# Mutating an antibody Fv at its interface with rubredoxin

The starting design is a 228-residue antibody Fv that sits across several loops and a helical stretch of its target, a rubredoxin from Gammaproteobacteria.

Target sequence: MNTVVKEETSATTTADLGPRMQCSVCQWIYDPAKGEPMQDVAPGTPWSEVPDNFLCPECSLGKDVFEELASEQNE

Starting Fv: VH: EVKLVESGGGLVQPGGSLSLSCAASGFTFGDYHMTWVRQPPGKALEWLALILKAKLGDTTEYSASVKGRFTISRDNSQSILYLQMNALRAEDSATYYCTRNQEGYFALAYWGQGTTLTVSS VL: DIQMTQSPASLSVSVGETVTITCRATKNIYGALAWYQQKQGRSPQLLVYAADELADGVPSRFSGSGSGTQFSLRINSLQSEDFGNYYCQHQRNLPLTFGGGTKLEIK

Folding the sequences together gives this model.
Amino acid sequence: MNTVVKEETSATTTADLGPRMQCSVCQWIYDPAKGEPMQDVAPGTPWSEVPDNFLCPECSLGKDVFEELASEQNE
Amino acid sequence: EVKLVESGGGLVQPGGSLSLSCAASGFTFGDYHMTWVRQPPGKALEWLALILKAKLGDTTEYSASVKGRFTISRDNSQSILYLQMNALRAEDSATYYCTRNQEGYFALAYWGQGTTLTVSS
Amino acid sequence: DIQMTQSPASLSVSVGETVTITCRATKNIYGALAWYQQKQGRSPQLLVYAADELADGVPSRFSGSGSGTQFSLRINSLQSEDFGNYYCQHQRNLPLTFGGGTKLEIK
Repeated sequence: MNTVVKEETSATTTADLGPRMQCSVCQWIYDPAKGEPMQDVAPGTPWSEVPDNFLCPECSLGKDVFEELASEQNE
Repeated sequence: EVKLVESGGGLVQPGGSLSLSCAASGFTFGDYHMTWVRQPPGKALEWLALILKAKLGDTTEYSASVKGRFTISRDNSQSILYLQMNALRAEDSATYYCTRNQEGYFALAYWGQGTTLTVSS
Repeated sequence: DIQMTQSPASLSVSVGETVTITCRATKNIYGALAWYQQKQGRSPQLLVYAADELADGVPSRFSGSGSGTQFSLRINSLQSEDFGNYYCQHQRNLPLTFGGGTKLEIK
């Protein structure tokens, strides 16, 4: 008898993907929910998992110019 | 067909001010990042200042050697890049180059002929 | 800041020889490196961007290579018009620092 096991879709599907990251030079924002598919970074990719050869699509600078956006994106 | 022409160089006393300009043609000016680079006589190239393309708000960045003394700006309607230089020092003596980026990169694909600043008493 | 060290500082070679100039970064710049040529009395010209991409109009005897912290510019079959100064520059982050240059003299 199955009682429907409520698959808790694992917390990963509701988990915080971490912060958005902003290029400190051109202000372009990496949003983990959107990814950057043109560089094979799928939606749902946390910044820490973005490849080190990633380039800002607006200015082409690397990951080390990106800064964590404050979590209060609701202000 | 891309052309960059600097002007405004000259002789200035220490502590003085001077404004350089760069007339650009052959491309949609506001679509590109622009950079000033200088070269003291007989020495290496030095990156000075960057202004981003218009869609990115003309955001500016400076090297530590000139931050607070130099101001990069652009007039996108006239296709002119500027460099305002204040509090000039002897070590600012150099040829100053206006540059435009390679599409999609910060590599400097086009360079003007340069204009020379000499700071001496 | 990321510093760029070029070597050699100068060299003297004959037409037809193959030359390699190197550039070392103090931190990983991946492939974010450009090479410039500056002939005496002239403005610099872009030779290579993204470590190994030739700029438009640059002869195929020029090639760039490397990644990480070690990079090379190679000139095969050197021509008399190739003399001058060569500079590398990184584009990984700000400041966009140049190397100190390499003076190439033709015997």

Numbering runs sequentially along each chain, with no antibody scheme. Binder residues carry the prefix VH or VL, and all others belong to the target.

From CDR-H2, VH Leu52 lies against target Val25 and Cys26, VH Leu56 also meets Cys26, and VH Lys55 forms a salt bridge with Glu58. In CDR-H3, the backbone of VH Gly104 hydrogen-bonds to Ser60, while VH Phe106 covers Cys59 and Leu61.

On the light-chain side, VL Tyr30 rests on target Asp52, VL Leu94 touches Val25, and VL Asn93 hydrogen-bonds to Asp64. VL Arg92 spans Asp52, Gly62 and Asp64.

Every structure and outcome here comes from computation, and none from experiment. Each candidate is built on the best design so far, the incumbent, and compared with it.

## VL R92K

The predicted effect of VL R92K, in CDR-L3, is strongly negative. The arginine forms a salt bridge with target Asp64, a hydrogen bond to the Asp52 backbone and a main-chain hydrogen bond with Gly62. With lysine, the complex cannot be placed reliably. Since the charge is preserved, what is missing may be the broad, flat guanidinium group.

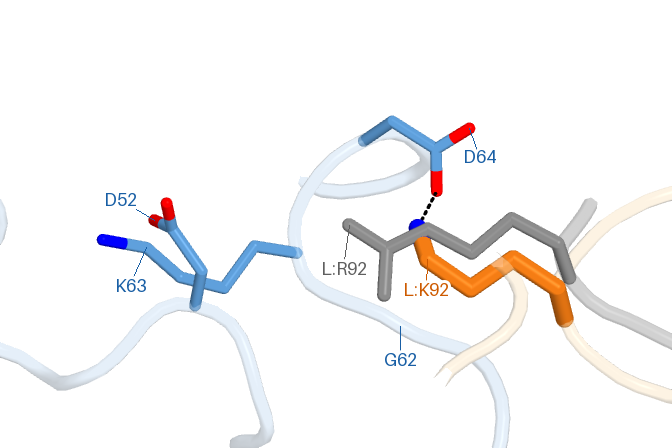
VL R92K by target Asp52, Gly62, Lys63 and Asp64, with the old side chain gray, the new one orange and the target's residues blue. In every panel, a dashed line is a polar contact in that particular model; some don't hold up in repeat predictions, and the text doesn't count them.

## VL R92W

VL R92W is computed to be favorable, and this candidate becomes the incumbent. Tryptophan keeps the main-chain bond to target Gly62, hydrogen-bonds to Asp64 and extends the packing to Asn53 and Leu55. The bond to Asp52 goes and VL Asn93 no longer lies against Asp64, but VL Lys27 takes over the salt bridge. Arginine and tryptophan both offer a flat hydrogen-bond donor, and the indole probably adds useful nonpolar surface.

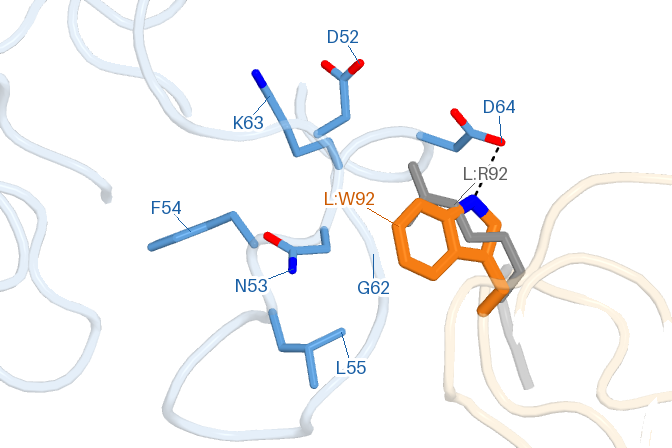
VL R92W among target Asp52 to Leu55 and Gly62 to Asp64.

## VH K53R

For VH K53R the predicted effect is neutral, so the lysine stays. Either residue at this CDR-H2 position forms a salt bridge with target Glu58, and the carboxylate seems content with both kinds of positive charge.

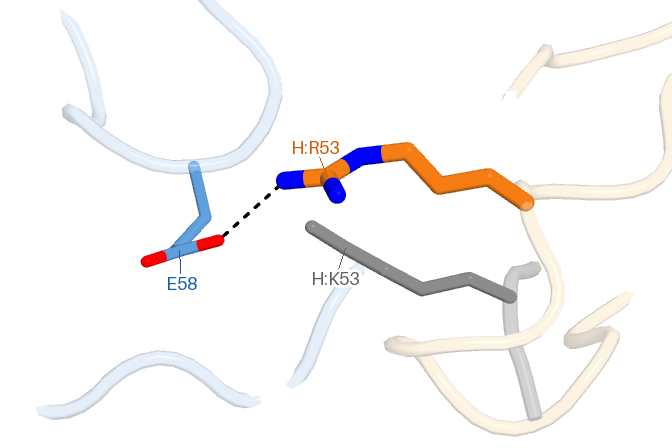
VH K53R opposite target Glu58.

## VL Y30Q and VL Q91V

Together, VL Y30Q and VL Q91V have a positive predicted effect, and both are carried forward. VL Gln30, in CDR-L1, lies against target Asp52 and Asn53 as the tyrosine did. VL Val91, in CDR-L3, only grazes Ser60 and Leu61, like the glutamine before it. The new contacts appear elsewhere: VH Lys53 hydrogen-bonds to the Glu58 backbone, and VH Tyr105 settles on Leu55. The Fv may be seated a little differently, but this candidate cannot tell us which mutation is responsible.

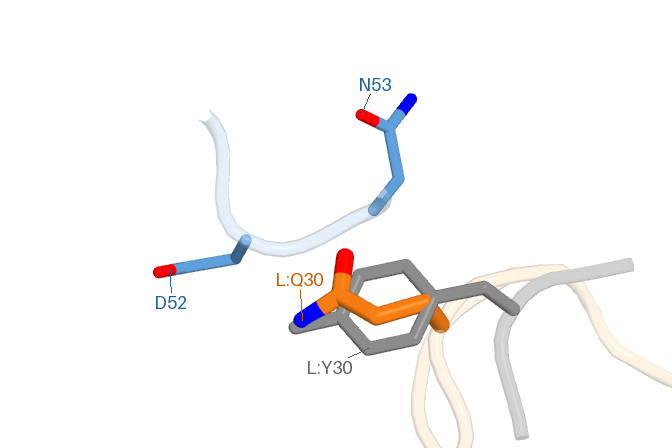
VL Y30Q beside target Asp52 and Asn53.

## VH H33V

VH H33V, in CDR-H1, is computed to be highly unfavorable. The histidine only brushes target Glu58 and Cys59, yet the valine candidate has no dependable docking geometry. Such light contact does not explain the loss. Perhaps the imidazole supports the neighboring loops in a way a short, branched side chain cannot.

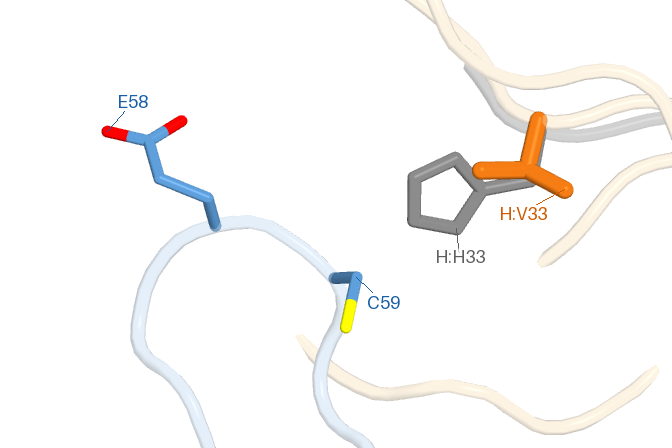
VH H33V near target Glu58 and Cys59, with the candidate overlaid on the incumbent's pose.

## VL Q30Y

Restoring tyrosine with VL Q30Y has a negative predicted effect. Both side chains meet target Asp52 and Asn53, so the contacts do not distinguish them. Because VL Val91 remains in place, however, the comparison isolates a contribution from the glutamine. A flexible amide may suit these polar neighbors better than a bulky ring.

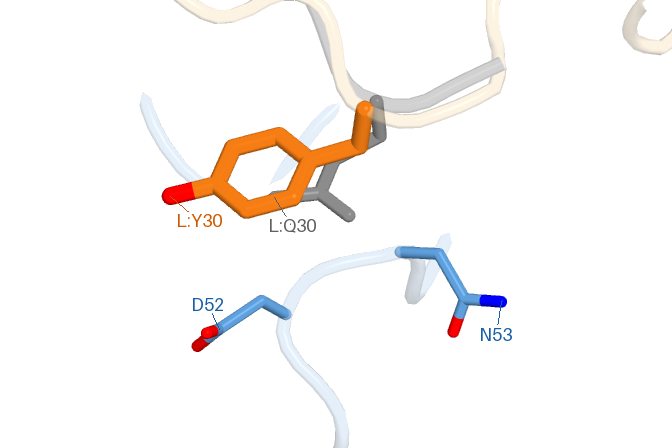
VL Q30Y next to target Asp52 and Asn53.

## VH Y105Q

In CDR-H3, VH Y105Q is computed to be unfavorable. The tyrosine rests on target Leu55, whereas glutamine gives up that contact and merely skims Ser60. The likely cost is the loss of an aromatic cover for the hydrophobic leucine.

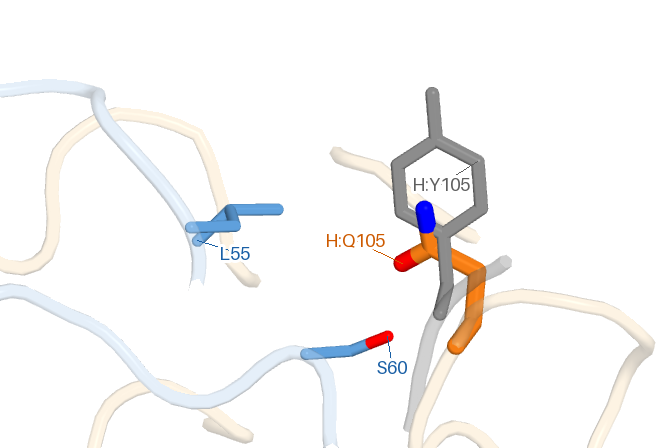
VH Y105Q with target Leu55 and Ser60.

## VH L56Y and VH Y105V

Combining VH L56Y with VH Y105V gives a large negative predicted effect. In the incumbent, VH Leu56 fits against target Cys26, Glu58 and Cys59, and VH Tyr105 covers Leu55. The candidate yields no trustworthy arrangement to inspect. Tyrosine could crowd the cysteines, and valine could fall short of Leu55, but the two effects cannot be separated here.

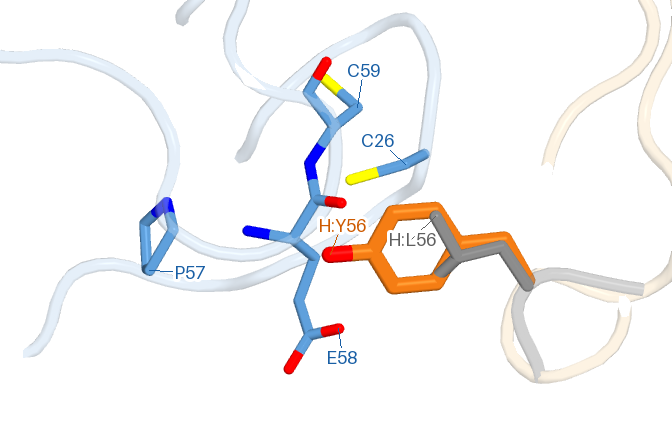
VH L56Y, superposed on the incumbent's pose, by target Cys26, Pro57, Glu58 and Cys59.

## VH L52F

The CDR-H2 mutation VH L52F is computed to be strongly unfavorable. Leucine contacts target Val25 and Cys26, and phenylalanine spreads further, to Ser24 and Gln27 as well. Meanwhile VH Tyr105 comes off Leu55. The ring may be nudging the target out of its seat, so that wider contact at one position costs fit at another.

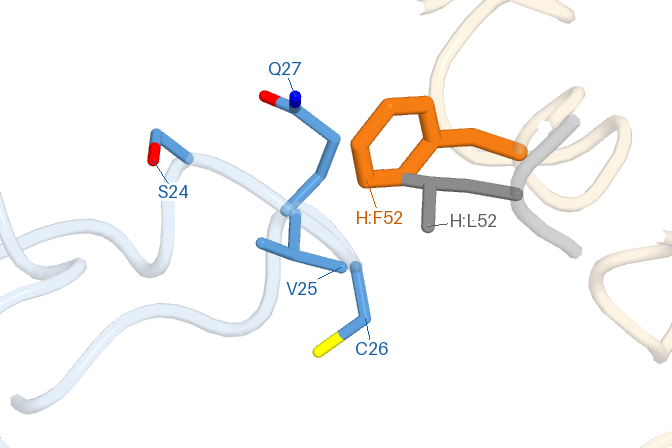
VH L52F along target Ser24 to Gln27, with the incumbent overlaid on the new pose.

## VL L94V

With VL L94V, in CDR-L3, the predicted effect is negative. Leucine reaches both target Val25 and Leu61, while valine, a carbon shorter, loses the first and hardly reaches the second. New packing of VH Lys55 against Glu58 and of VL Asn93 against Val65 apparently cannot make up for leaving this hydrophobic spot underfilled.

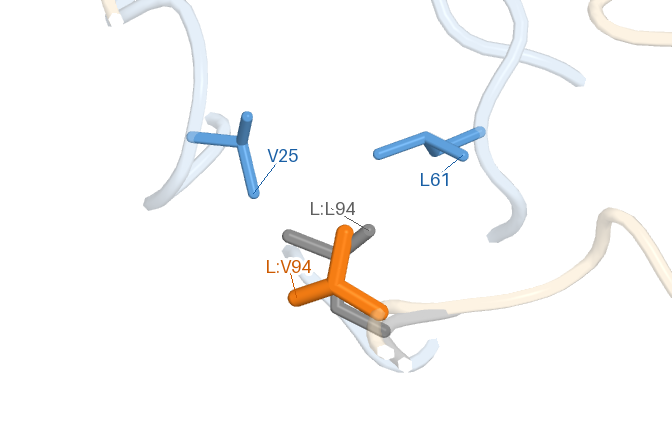
VL L94V facing target Val25 and Leu61.

## VH F106M

VH F106M has a positive predicted effect and joins the incumbent. At this CDR-H3 position, phenylalanine lies against target Cys59 and Leu61, while methionine retains only Cys59. The contacts alone therefore do not account for the gain. A flexible thioether may adapt to the surface around the cysteine more easily than a rigid ring does.

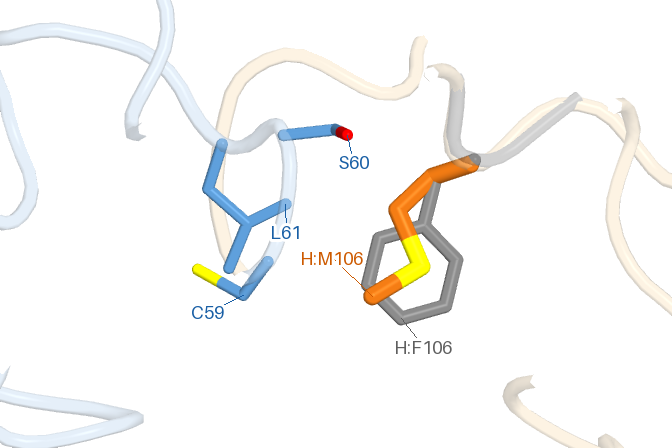
VH F106M beside target Cys59, Ser60 and Leu61.

## VL L96F

VL L96F is computed to be very unfavorable. This CDR-L3 leucine makes only glancing contact with target Leu61. The phenylalanine instead grazes Val25, and the Fv docks in a different orientation. One reading is that the position has little spare room, so even a residue that scarcely meets the target can displace it when enlarged.

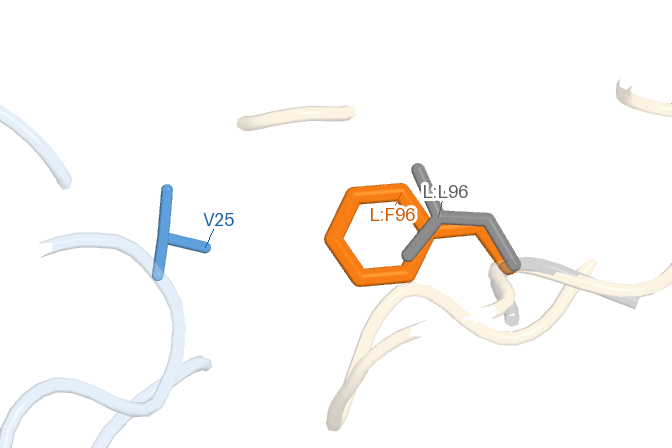
VL L96F near target Val25, with the incumbent superposed on the new pose.

## VH L56F and VH Y105R

The predicted effect of pairing VH L56F with VH Y105R is sharply negative. VH Phe56 contacts target Cys26 and Glu58, just as the leucine does. VH Arg105 abandons Leu55 and only brushes Cys59 and Ser60, while VH Met106 picks up Leu61. Losing Leu55 recalls VH Y105Q, although either mutation could contribute to this result.

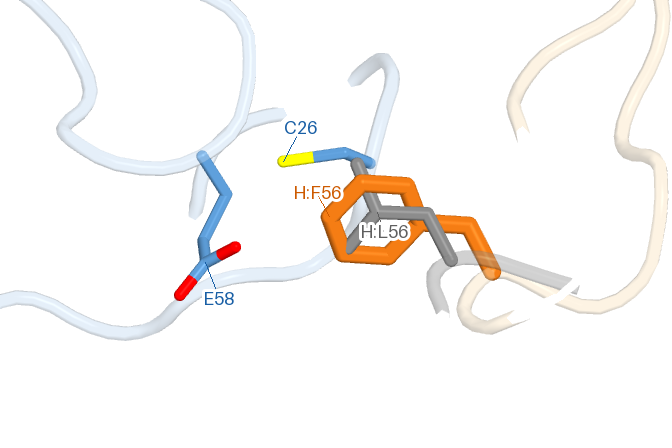
VH L56F, from the double mutant, against target Cys26 and Glu58.

## VL I29V and VL N93T

VL I29V with VL N93T is computed to be about neutral, and neither is kept. At VL position 29, in CDR-L1, neither residue has a persistent target contact. In CDR-L3, VL Asn93 now only skirts target Leu61, Asp64 and Val65, whereas threonine sits against the last two. VL Trp92 also regains contact with Asn53. Either this extra packing is worth little, or the two mutations offset each other.

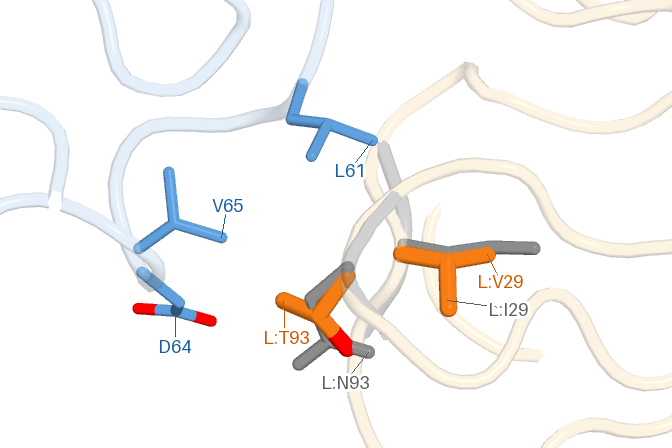
VL N93T and VL I29V with target Leu61, Asp64 and Val65.

## VH K53P

For VH K53P, the predicted effect is negative. Proline removes the salt bridge to target Glu58 and makes no lasting contact of its own, though VH His33 gains packing with Cys59 and VH Met106 with Leu61. As arginine is tolerated here, the lost charge is a plausible cause. Proline may also constrain the CDR-H2 backbone.

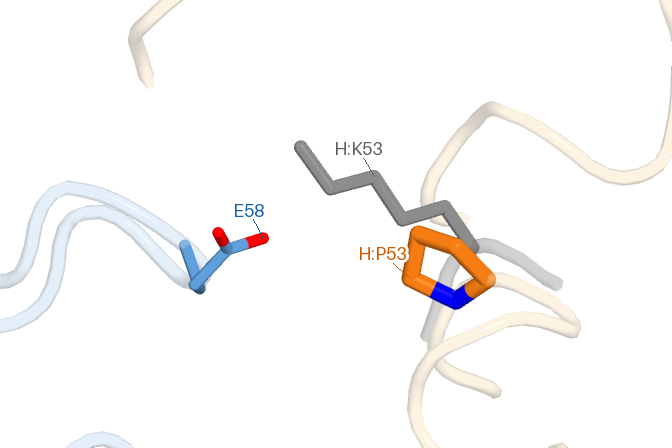
VH K53P across from target Glu58.

## VL Q30K and VL W92M

A candidate carrying VL Q30K and VL W92M is computed to be highly unfavorable. VL Lys30 holds on to target Asp52 but loses Asn53. VL Met92 keeps the main-chain bond to Gly62 and still touches Asp64, but lacks the indole's hydrogen bond to that residue and its contact with Leu55. The heavy chain shifts too: VH His33 and VH Leu56 engage Cys59, while VH Met106 trades it for Leu61. The result fits a preference for a flat donor at VL position 92, but the lysine may share the blame.

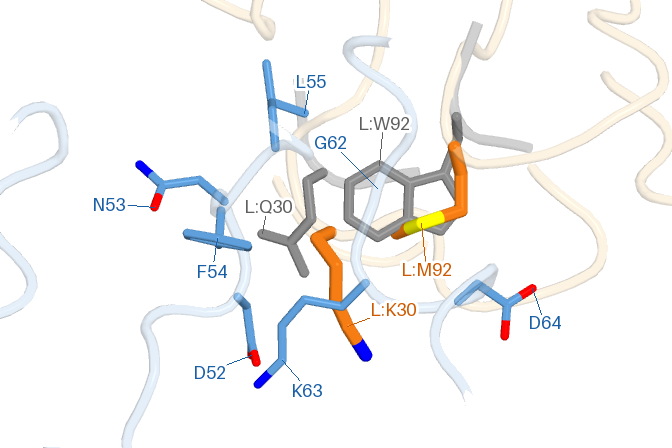
VL W92M and VL Q30K among target Asp52 to Leu55 and Gly62 to Asp64.

## VH L56F

On its own, VH L56F has a negative predicted effect. The partners remain target Cys26 and Glu58, so the contacts offer no explanation, though the ring may fit less comfortably than leucine. The loss is smaller than when VH Y105R accompanies it on the same incumbent, which suggests that both mutations contribute in that pair.

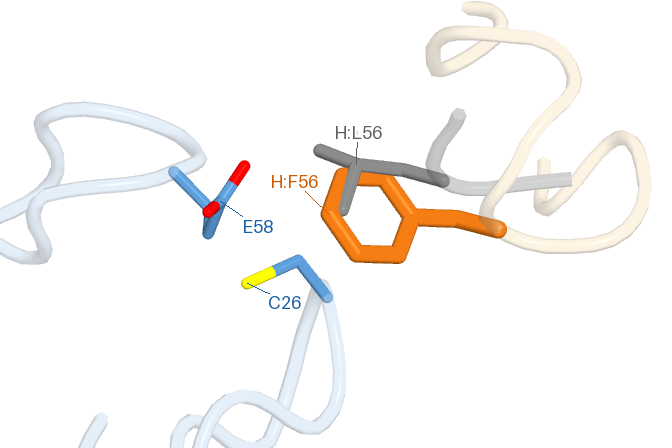
VH L56F alone, beside target Cys26 and Glu58.

## VL Q30S and VL L96F

VL Q30S plus VL L96F is computed to be strongly unfavorable. The short serine loses the glutamine's contacts with target Asp52 and Asn53. VL Phe96 again exchanges a faint contact with Leu61 for one with Val25, and VL Trp92 lifts off Leu55. Since VL L96F is very damaging by itself, the serine's share is unknown.

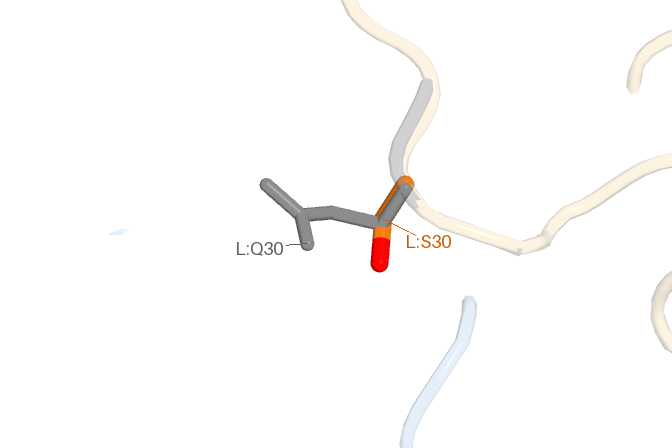
VL Q30S, with the incumbent overlaid on the new pose and no target residue near enough to draw.

## The design with VH F106M and VL Y30Q, Q91V and R92W

The best design overall carries these four mutations. Its predicted binding is far more favorable than that of the starting Fv, and its interface is modelled with confidence.

Final Fv: VH: EVKLVESGGGLVQPGGSLSLSCAASGFTFGDYHMTWVRQPPGKALEWLALILKAKLGDTTEYSASVKGRFTISRDNSQSILYLQMNALRAEDSATYYCTRNQEGYMALAYWGQGTTLTVSS VL: DIQMTQSPASLSVSVGETVTITCRATKNIQGALAWYQQKQGRSPQLLVYAADELADGVPSRFSGSGSGTQFSLRINSLQSEDFGNYYCQHVWNLPLTFGGGTKLEIK

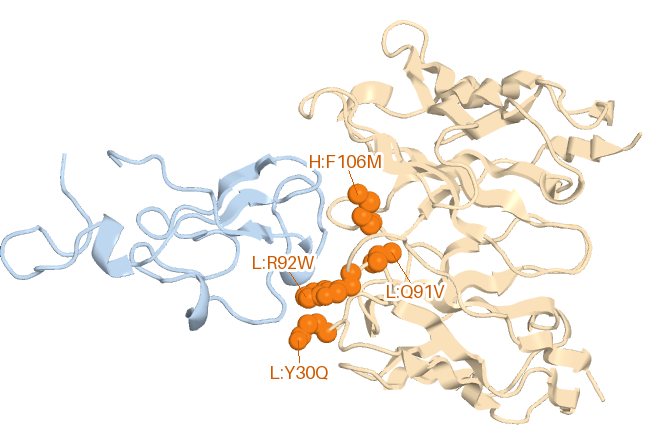
The whole final complex, with the target pale blue, the binder pale orange and the mutated side chains as orange spheres.

## What this rubredoxin asks of a binder

On the light chain, the predictions favor a large, flat hydrogen-bond donor at VL position 92, where tryptophan ties together target Leu55, Gly62 and Asp64, with VL Lys27 supplying the countercharge to Asp64. They also favor glutamine at VL position 30, against Asp52 and Asn53, and the full reach of VL Leu94 toward Val25. VL Val91 is retained, but its own value is unresolved.

On the heavy chain, they favor nonaromatic hydrophobic side chains over the target's cysteines: VH Leu52 and VH Leu56 on Cys26, and VH Met106 on Cys59. Target Glu58 is best met by positive charge, from VH Lys55 and from lysine or arginine at VH position 53, while VH His33 hydrogen-bonds to its backbone. The VH Gly104 backbone holds Ser60, and the ring of VH Tyr105 covers Leu55.

The predictions argue against aromatic bulk at VH positions 52 and 56 or VL position 96, and against lysine at VL position 92 or proline at VH position 53. They likewise discourage shortening VL Leu94 or giving up the rings of VH His33 and VH Tyr105. Added contact alone is a poor guide here, and the modelled interface appears to reward side chains that fit their own site while leaving the rest of the Fv well seated.